Researcher: The target is a DUF2185 domain-containing protein from Chitinophaga.

Target sequence: MNKQFPDKLTTVVIVTKWVMHKYEPILYVFHHEEDGMWEFTGKTQGIEDEDYNIIGLGEAISLEPDLLDIADLPPGYRAIRRTARGPWQISRLPGEDMHQR

Starting binder: QKSFRRKFSIRAFARLLNRLLRYIYERNPDPPFDFDVFAEFFKGITSYFNPNDPDFREKLTEGLRKLAEKFAKLLEKDPELAELFLELFRLLQ

Predicted starting complex, target first:
Amino acid sequence: MNKQFPDKLTTVVIVTKWVMHKYEPILYVFHHEEDGMWEFTGKTQGIEDEDYNIIGLGEAISLEPDLLDIADLPPGYRAIRRTARGPWQISRLPGEDMHQR
Amino acid sequence: QKSFRRKFSIRAFARLLNRLLRYIYERNPDPPFDFDVFAEFFKGITSYFNPNDPDFREKLTEGLRKLAEKFAKLLEKDPELAELFLELFRLLQ
């Protein structure tokens, strides 16, 4: 059986507009410890607040079924891959008060 | 925030939506009819989700009202759920 997210499929998650509109594959996954928020971004760096969008977790999985491979990613962790369909590299986030460039 | 003009925060709105959804699921464990309604709400949001669009708050408010109507029976029975919806509306003001 594939992994399942412990969160409900209607859970609100944050994506970038390029991910939501399918211009970029999801390459970065963040499971934030402070609030349990999931964040999914692609190759574009320097994300500003207006570049984010809200979707349901189920919609995110439909955009990228490979998210199921890291559905058990704990809060406070990130998963990064170089390319679509590539292996996820999991590491701990530095902390909620650290800013990602 | 520090300025008179409150800037819309996607993260604050998303967090409050997650609290609302968790609350709804705890009381209504049957997905996913709520997911379909919620997906339609989010599609409306993403079509208008531009903080520089002068109408985006009104469009989000309308979507949230439609969502609240879908949960009207629960809202009548649950003042805490109603308060979560009111908090969402306040973020859009």

Modeller: None of these binders has been made or tested; structures and binding effects alike are predictions.

Researcher: Which way does F8Y in the binder shift affinity for the target?

Modeller: Neither way; predicted affinity is about unchanged. F8, in a loop, only grazes target D49, and tyrosine finds no lasting contact, although binder I45 now meets target I54. The starting binder remains the template, meaning the best design so far.

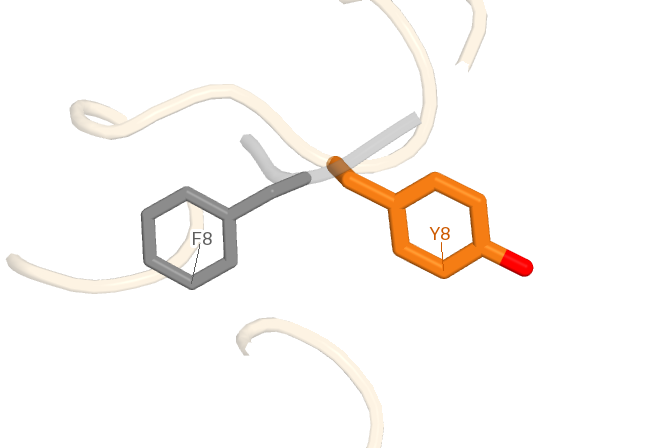
F8Y, with the old side chain gray and the new one orange; target residues, otherwise blue, are too distant to appear. Only one of the repeated predictions is pictured each time, with dashes for its possible hydrogen bonds; the discussion ignores those that don't recur across predictions.

Researcher: Is the F49I mutant predicted to improve on the template?

Modeller: No, it is roughly equal. Loop residue F49 rests against target N53, which the smaller isoleucine hardly reaches, and binder A14 loses target I14. Those contacts seem to matter little here. The template keeps F49.

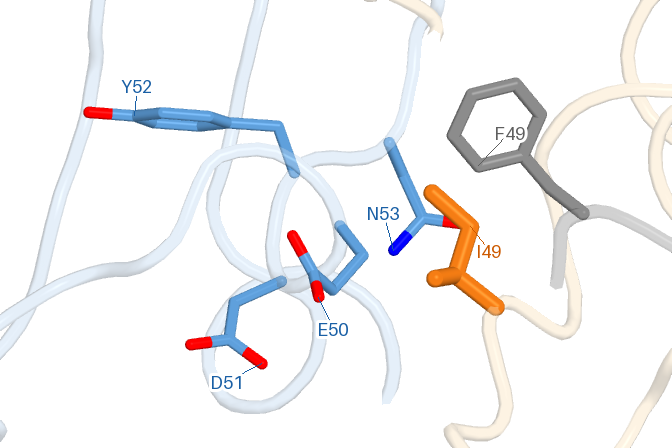
F49I beside target E50, D51, Y52 and N53.

Researcher: Is I10V harmful or helpful to the complex?

Modeller: Helpful, by prediction. In helix 1, valine keeps isoleucine's contacts with target strand residues Y52 and I54 and adds a backbone hydrogen bond to target D49. Binder F42 gains target G56, while binder A14 loses target I14. Being one carbon shorter may let valine bring the backbone closer. I10V enters the template.

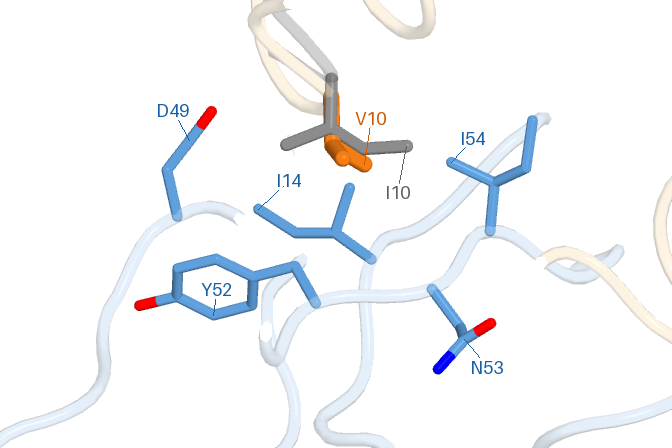
I10V among target I14, D49, Y52, N53 and I54.

Researcher: In which direction does A14G+F42Y move affinity?

Modeller: Neither; computed affinity stays similar. In helix 1, A14 lies against target M37 and I54, which glycine merely brushes. In helix 2, Y42 keeps phenylalanine's contacts with target V12 and G56 but trades I55 for T10, hydrogen bonding to its backbone. A loss and a gain may cancel. Neither substitution is kept.

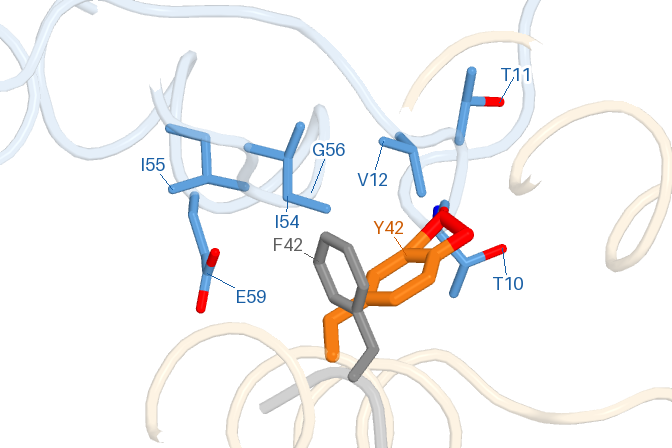
F42Y with target T10, V12, I55 and G56.

Researcher: Does F8P+R15I improve on the template?

Modeller: No, it is a predicted step backward. Proline, like F8, only skims target D49. In helix 1, I15 still touches target loop residue D35 but cannot form arginine's salt bridge with it. The lost charge is a plausible cause, though proline could also constrain the binder's loop.

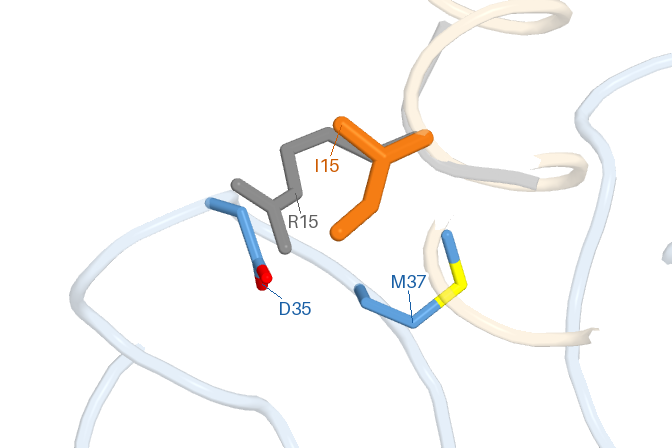
R15I near target D35 and M37.

Researcher: Does T46S harm or help the complex?

Modeller: Neither; it is modelled as roughly neutral. T46, in helix 2, leans on target I55. Serine, lacking the methyl group, gives that up and just grazes target M20, so the contact appears dispensable. The template is unchanged.

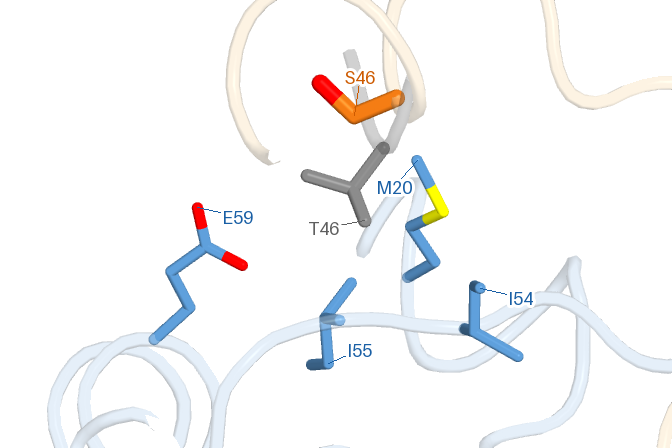
T46S amid target M20, I54, I55 and E59.

Researcher: Where does F8R+Y25R send affinity?

Modeller: Downward; predicted affinity drops. Position 8 still hardly reaches target D49, and position 25, in helix 1, still lies against target K8, so the contacts leave this unexplained. Arginine beside a lysine may be repelled, but neither substitution is isolated.

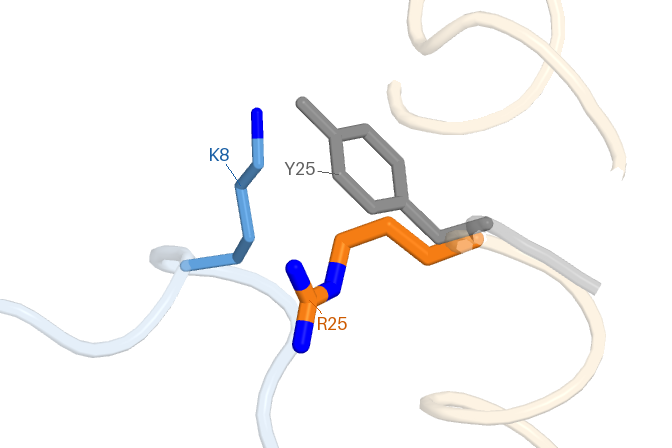
Y25R next to target K8.

Researcher: Is V10M+I45V expected to beat the template?

Modeller: No, it is a step backward. M10 covers target Y52 and I54, and adds N53, but lacks valine's backbone hydrogen bond to D49. In helix 2, V45 loses isoleucine's faint contact with target I54, and binder F49 leaves I54 too. A longer side chain at 10 may hold the backbone away, though I45V could contribute.

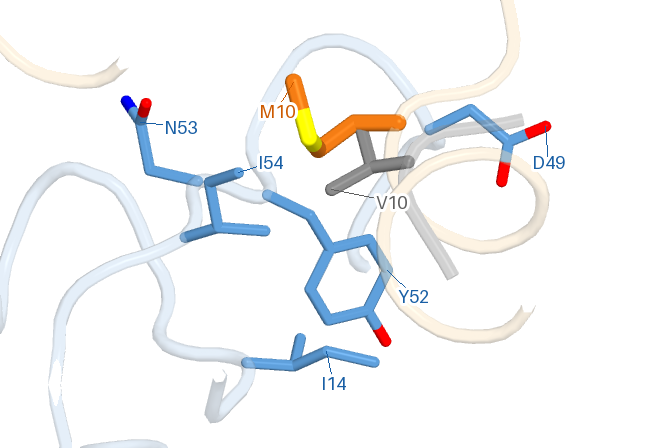
V10M among target I14, D49, Y52, N53 and I54.

Researcher: Is N18K+V37I harmful or helpful?

Modeller: Helpful, in the predicted complex. In helix 1, N18 touches target V12 and hydrogen bonds to its backbone. Lysine instead bonds to the backbone of target D35 and lies along G36 and M37; its length and charge plausibly suit that acidic loop. Position 37, in helix 2, has no stable target contact either way. Binder R11 also gains a backbone hydrogen bond to target D49, and binder F35 meets target T10. The credit cannot be divided, and both substitutions join the template.

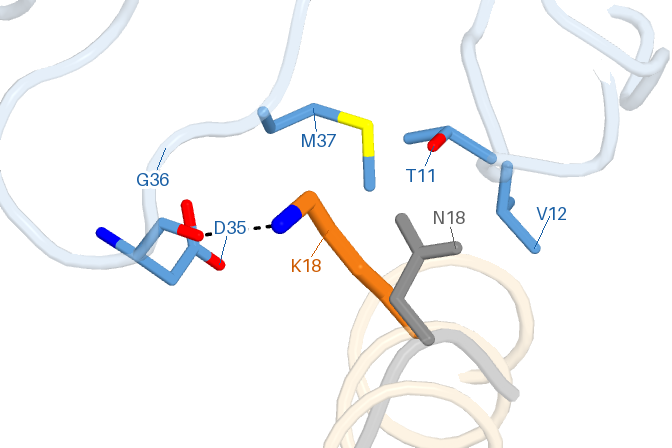
N18K with target T11, V12, D35, G36 and M37.

Researcher: Which way does R11V+F13R shift affinity?

Modeller: Sharply downward, by prediction. Both positions are in helix 1. R11 contacts target I14 and Y52 and holds D49 through a salt bridge and a backbone hydrogen bond, while F13 covers target I54. The mutant cannot be placed reliably, so its contacts are unknown. Removing a salt bridge while putting charge beside a nonpolar residue may be responsible.

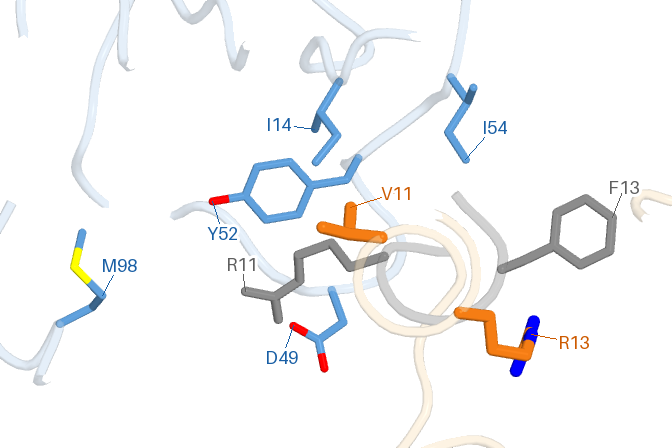
R11V+F13R with target I14, D49, Y52 and I54.

Researcher: Is F42Y alone an improvement on the template?

Modeller: No, it is predicted to be worse. Tyrosine keeps target I55 and G56 but loses phenylalanine's contact with V12, and the hydrogen bond to target T10 seen with A14G+F42Y is absent. The hydroxyl may be costly without that partner, although the template also differs between these mutants.

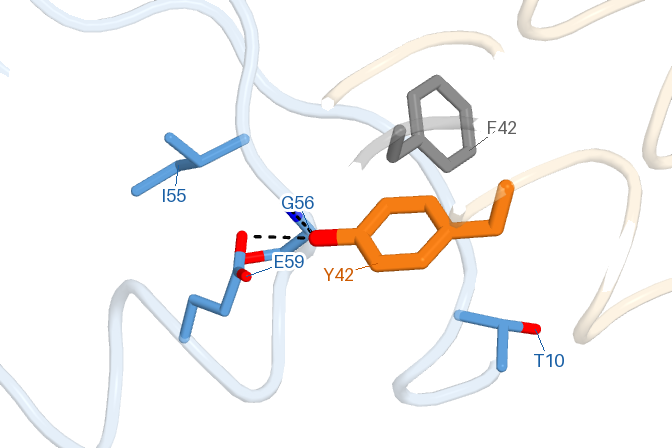
F42Y near target T10, I55, G56 and E59, with the old binder laid onto the new pose.

Researcher: Does R11F+A14V harm or help the complex?

Modeller: It is predicted to do great harm. F11 touches target I14, E39 and Y52 but forfeits arginine's bonds to D49. V14 extends alanine's contact with target I54 to I14 and M37. Meanwhile, binder V10 and F13 both lose target I54, and V10 loses its hydrogen bond to target D49. Lost charge, added bulk or both may unseat the helix, despite a new salt bridge from binder R15 to target E34.

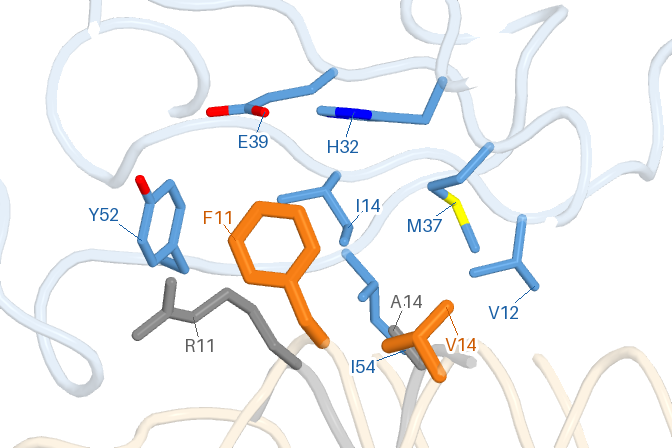
R11F+A14V among target I14, M37, E39, Y52 and I54.

Researcher: In which direction does F13S+R15N move affinity?

Modeller: Downward; expected affinity falls steeply. In the template, F13 covers target I54, and R15 touches target M37 and forms a salt bridge with D35. No trustworthy arrangement emerges for the mutant. Presumably these short, neutral polar side chains replace neither the ring nor the charge.

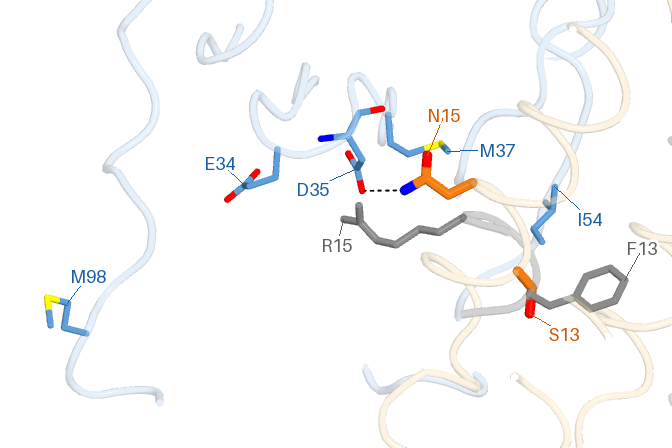
F13S+R15N with target E34, D35, M37 and I54.

Researcher: Is A14W+R15M predicted to be an improvement?

Modeller: No, a large step backward. A14 sits against target I54, where tryptophan may be too bulky, and methionine cannot reproduce the salt bridge from R15 to target D35. Both explanations are inferences, since this mutant's position on the target is uncertain.

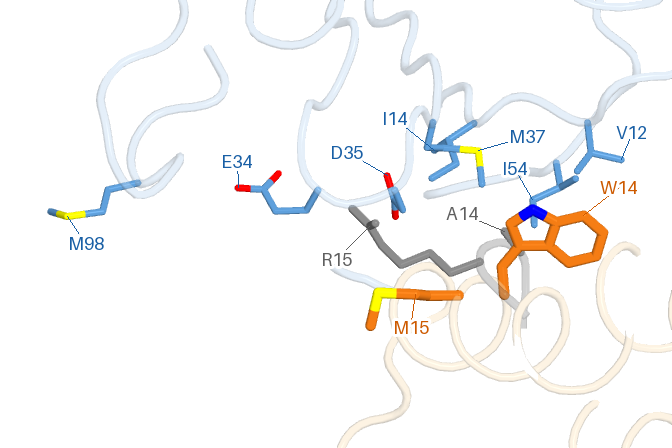
A14W+R15M with target V12, I14, D35, M37 and I54.

Researcher: Is R11N+A39M harmful or helpful?

Modeller: Harmful, as modelled. N11 only brushes target I14 and D49, giving up arginine's bonds to D49 and contact with Y52. In helix 2, M39 reaches target T10 where alanine has no steady partner, and binder A14 picks up target I14. These gains apparently fail to make up for the arginine.

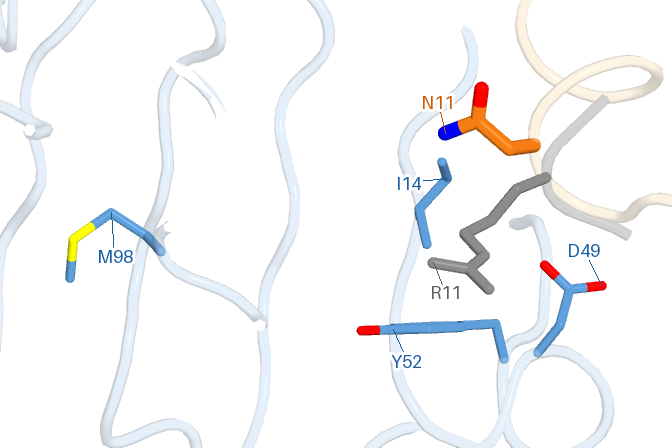
R11N near target I14, D49 and Y52.

Researcher: Where does F38I send affinity?

Modeller: Upward; predicted affinity rises greatly. F38, in helix 2, has no lasting target contact, whereas isoleucine settles against target loop residue T10. Its branched shape may fit there better than a flat ring, or improve packing within the binder; the new contact alone hardly explains so large a gain. The template takes F38I.

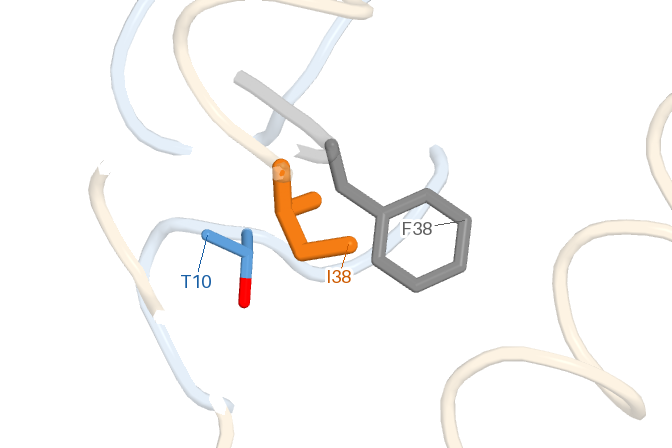
F38I beside target T10.

Researcher: Does Y25V+T46S improve on the template?

Modeller: Yes, it is a predicted improvement. Y25 rests on target K8, while valine only skims K8 and T10. T46, which in this template hydrogen bonds to target E59, becomes a serine that grazes target M20. Binder N52 gains target E50. Lighter contacts at both substituted sites do not readily explain the benefit, and T46S alone is neutral on an earlier template, so credit remains uncertain. Both are carried forward.

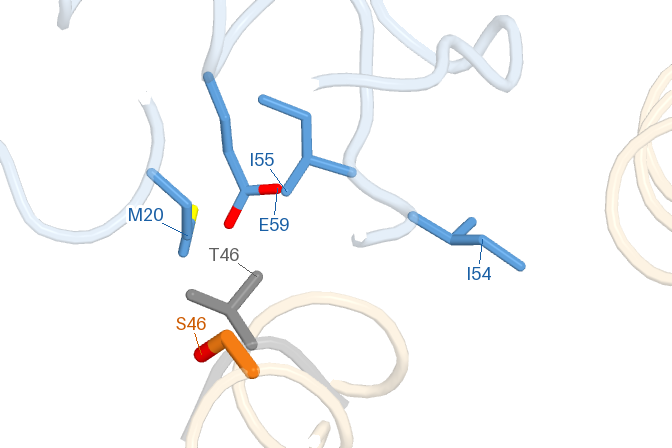
T46S with target M20, I54, I55 and E59.

Researcher: Is F49I+L75V harmful or helpful to the complex?

Modeller: Very harmful, by prediction. I49 keeps target I54 but loses N53, and position 75, in helix 3, has no stable target contact before or after. Binder F13, F35 and N52 lose target I54, T10 and E50 respectively, although binder R11 gains a salt bridge to target D49. Since F49I is neutral in the starting binder, L75V may disturb the fold, or the ring may matter more now.

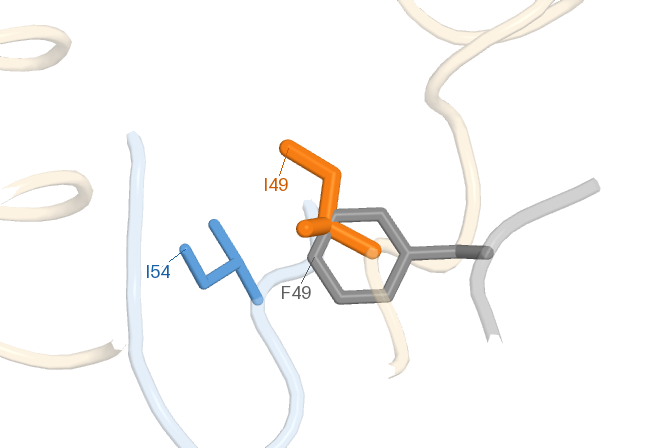
F49I beside target I54, with the old binder laid onto the new pose.

Researcher: Which design is best overall?

Modeller: The one carrying I10V+N18K+Y25V+V37I+F38I+T46S. It is predicted to be far better than the starting binder, with a confidently modelled interface.

Final binder: QKSFRRKFSVRAFARLLKRLLRYIVERNPDPPFDFDIIAEFFKGISSYFNPNDPDFREKLTEGLRKLAEKFAKLLEKDPELAELFLELFRLLQ

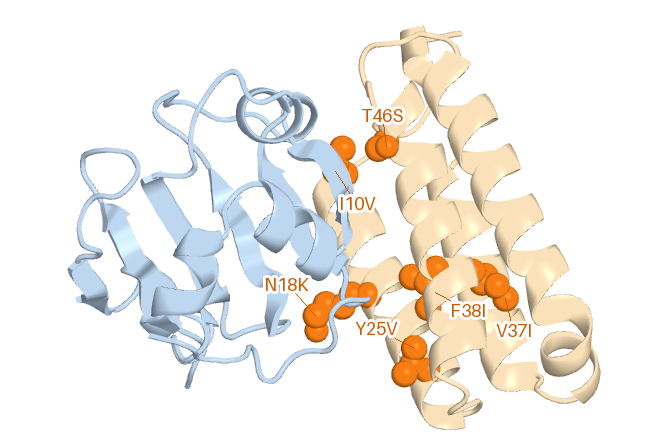
The whole final complex, with the target pale blue, the binder pale orange and the side chains that differ from the start as orange spheres.

Researcher: What does this target want from a binder?

Modeller: The predictions favor nonpolar side chains over the target's strands, with positive ones reaching the neighboring acidic residues. Binder V10, F13, A14, I45 and F49 gather around target I54, while binder L17, L21 and F42 cover target V12, and binder F35 and I38 meet target T10. Single substitutions give the clearest preferences: valine over isoleucine at 10, isoleucine over phenylalanine at 38, and phenylalanine over tyrosine at 42.

On the polar side, binder S9 and the backbone at V10 and R11 hydrogen bond to target D49. Arginine appears favored at 11 and 15: in the final complex, R11 pairs with target E39, and R15 with target E34 and D35. Binder K18, adopted together with I37, reaches the backbone of target D35. Smaller side chains at binder positions 25 and 46 are favored as a pair.

The predictions discourage removing either arginine, making position 13 polar, or enlarging 10 or 14, and they disfavor shrinking 49 and 75 together. Those warnings come mostly from double mutants, so each substitution's share of the harm is uncertain.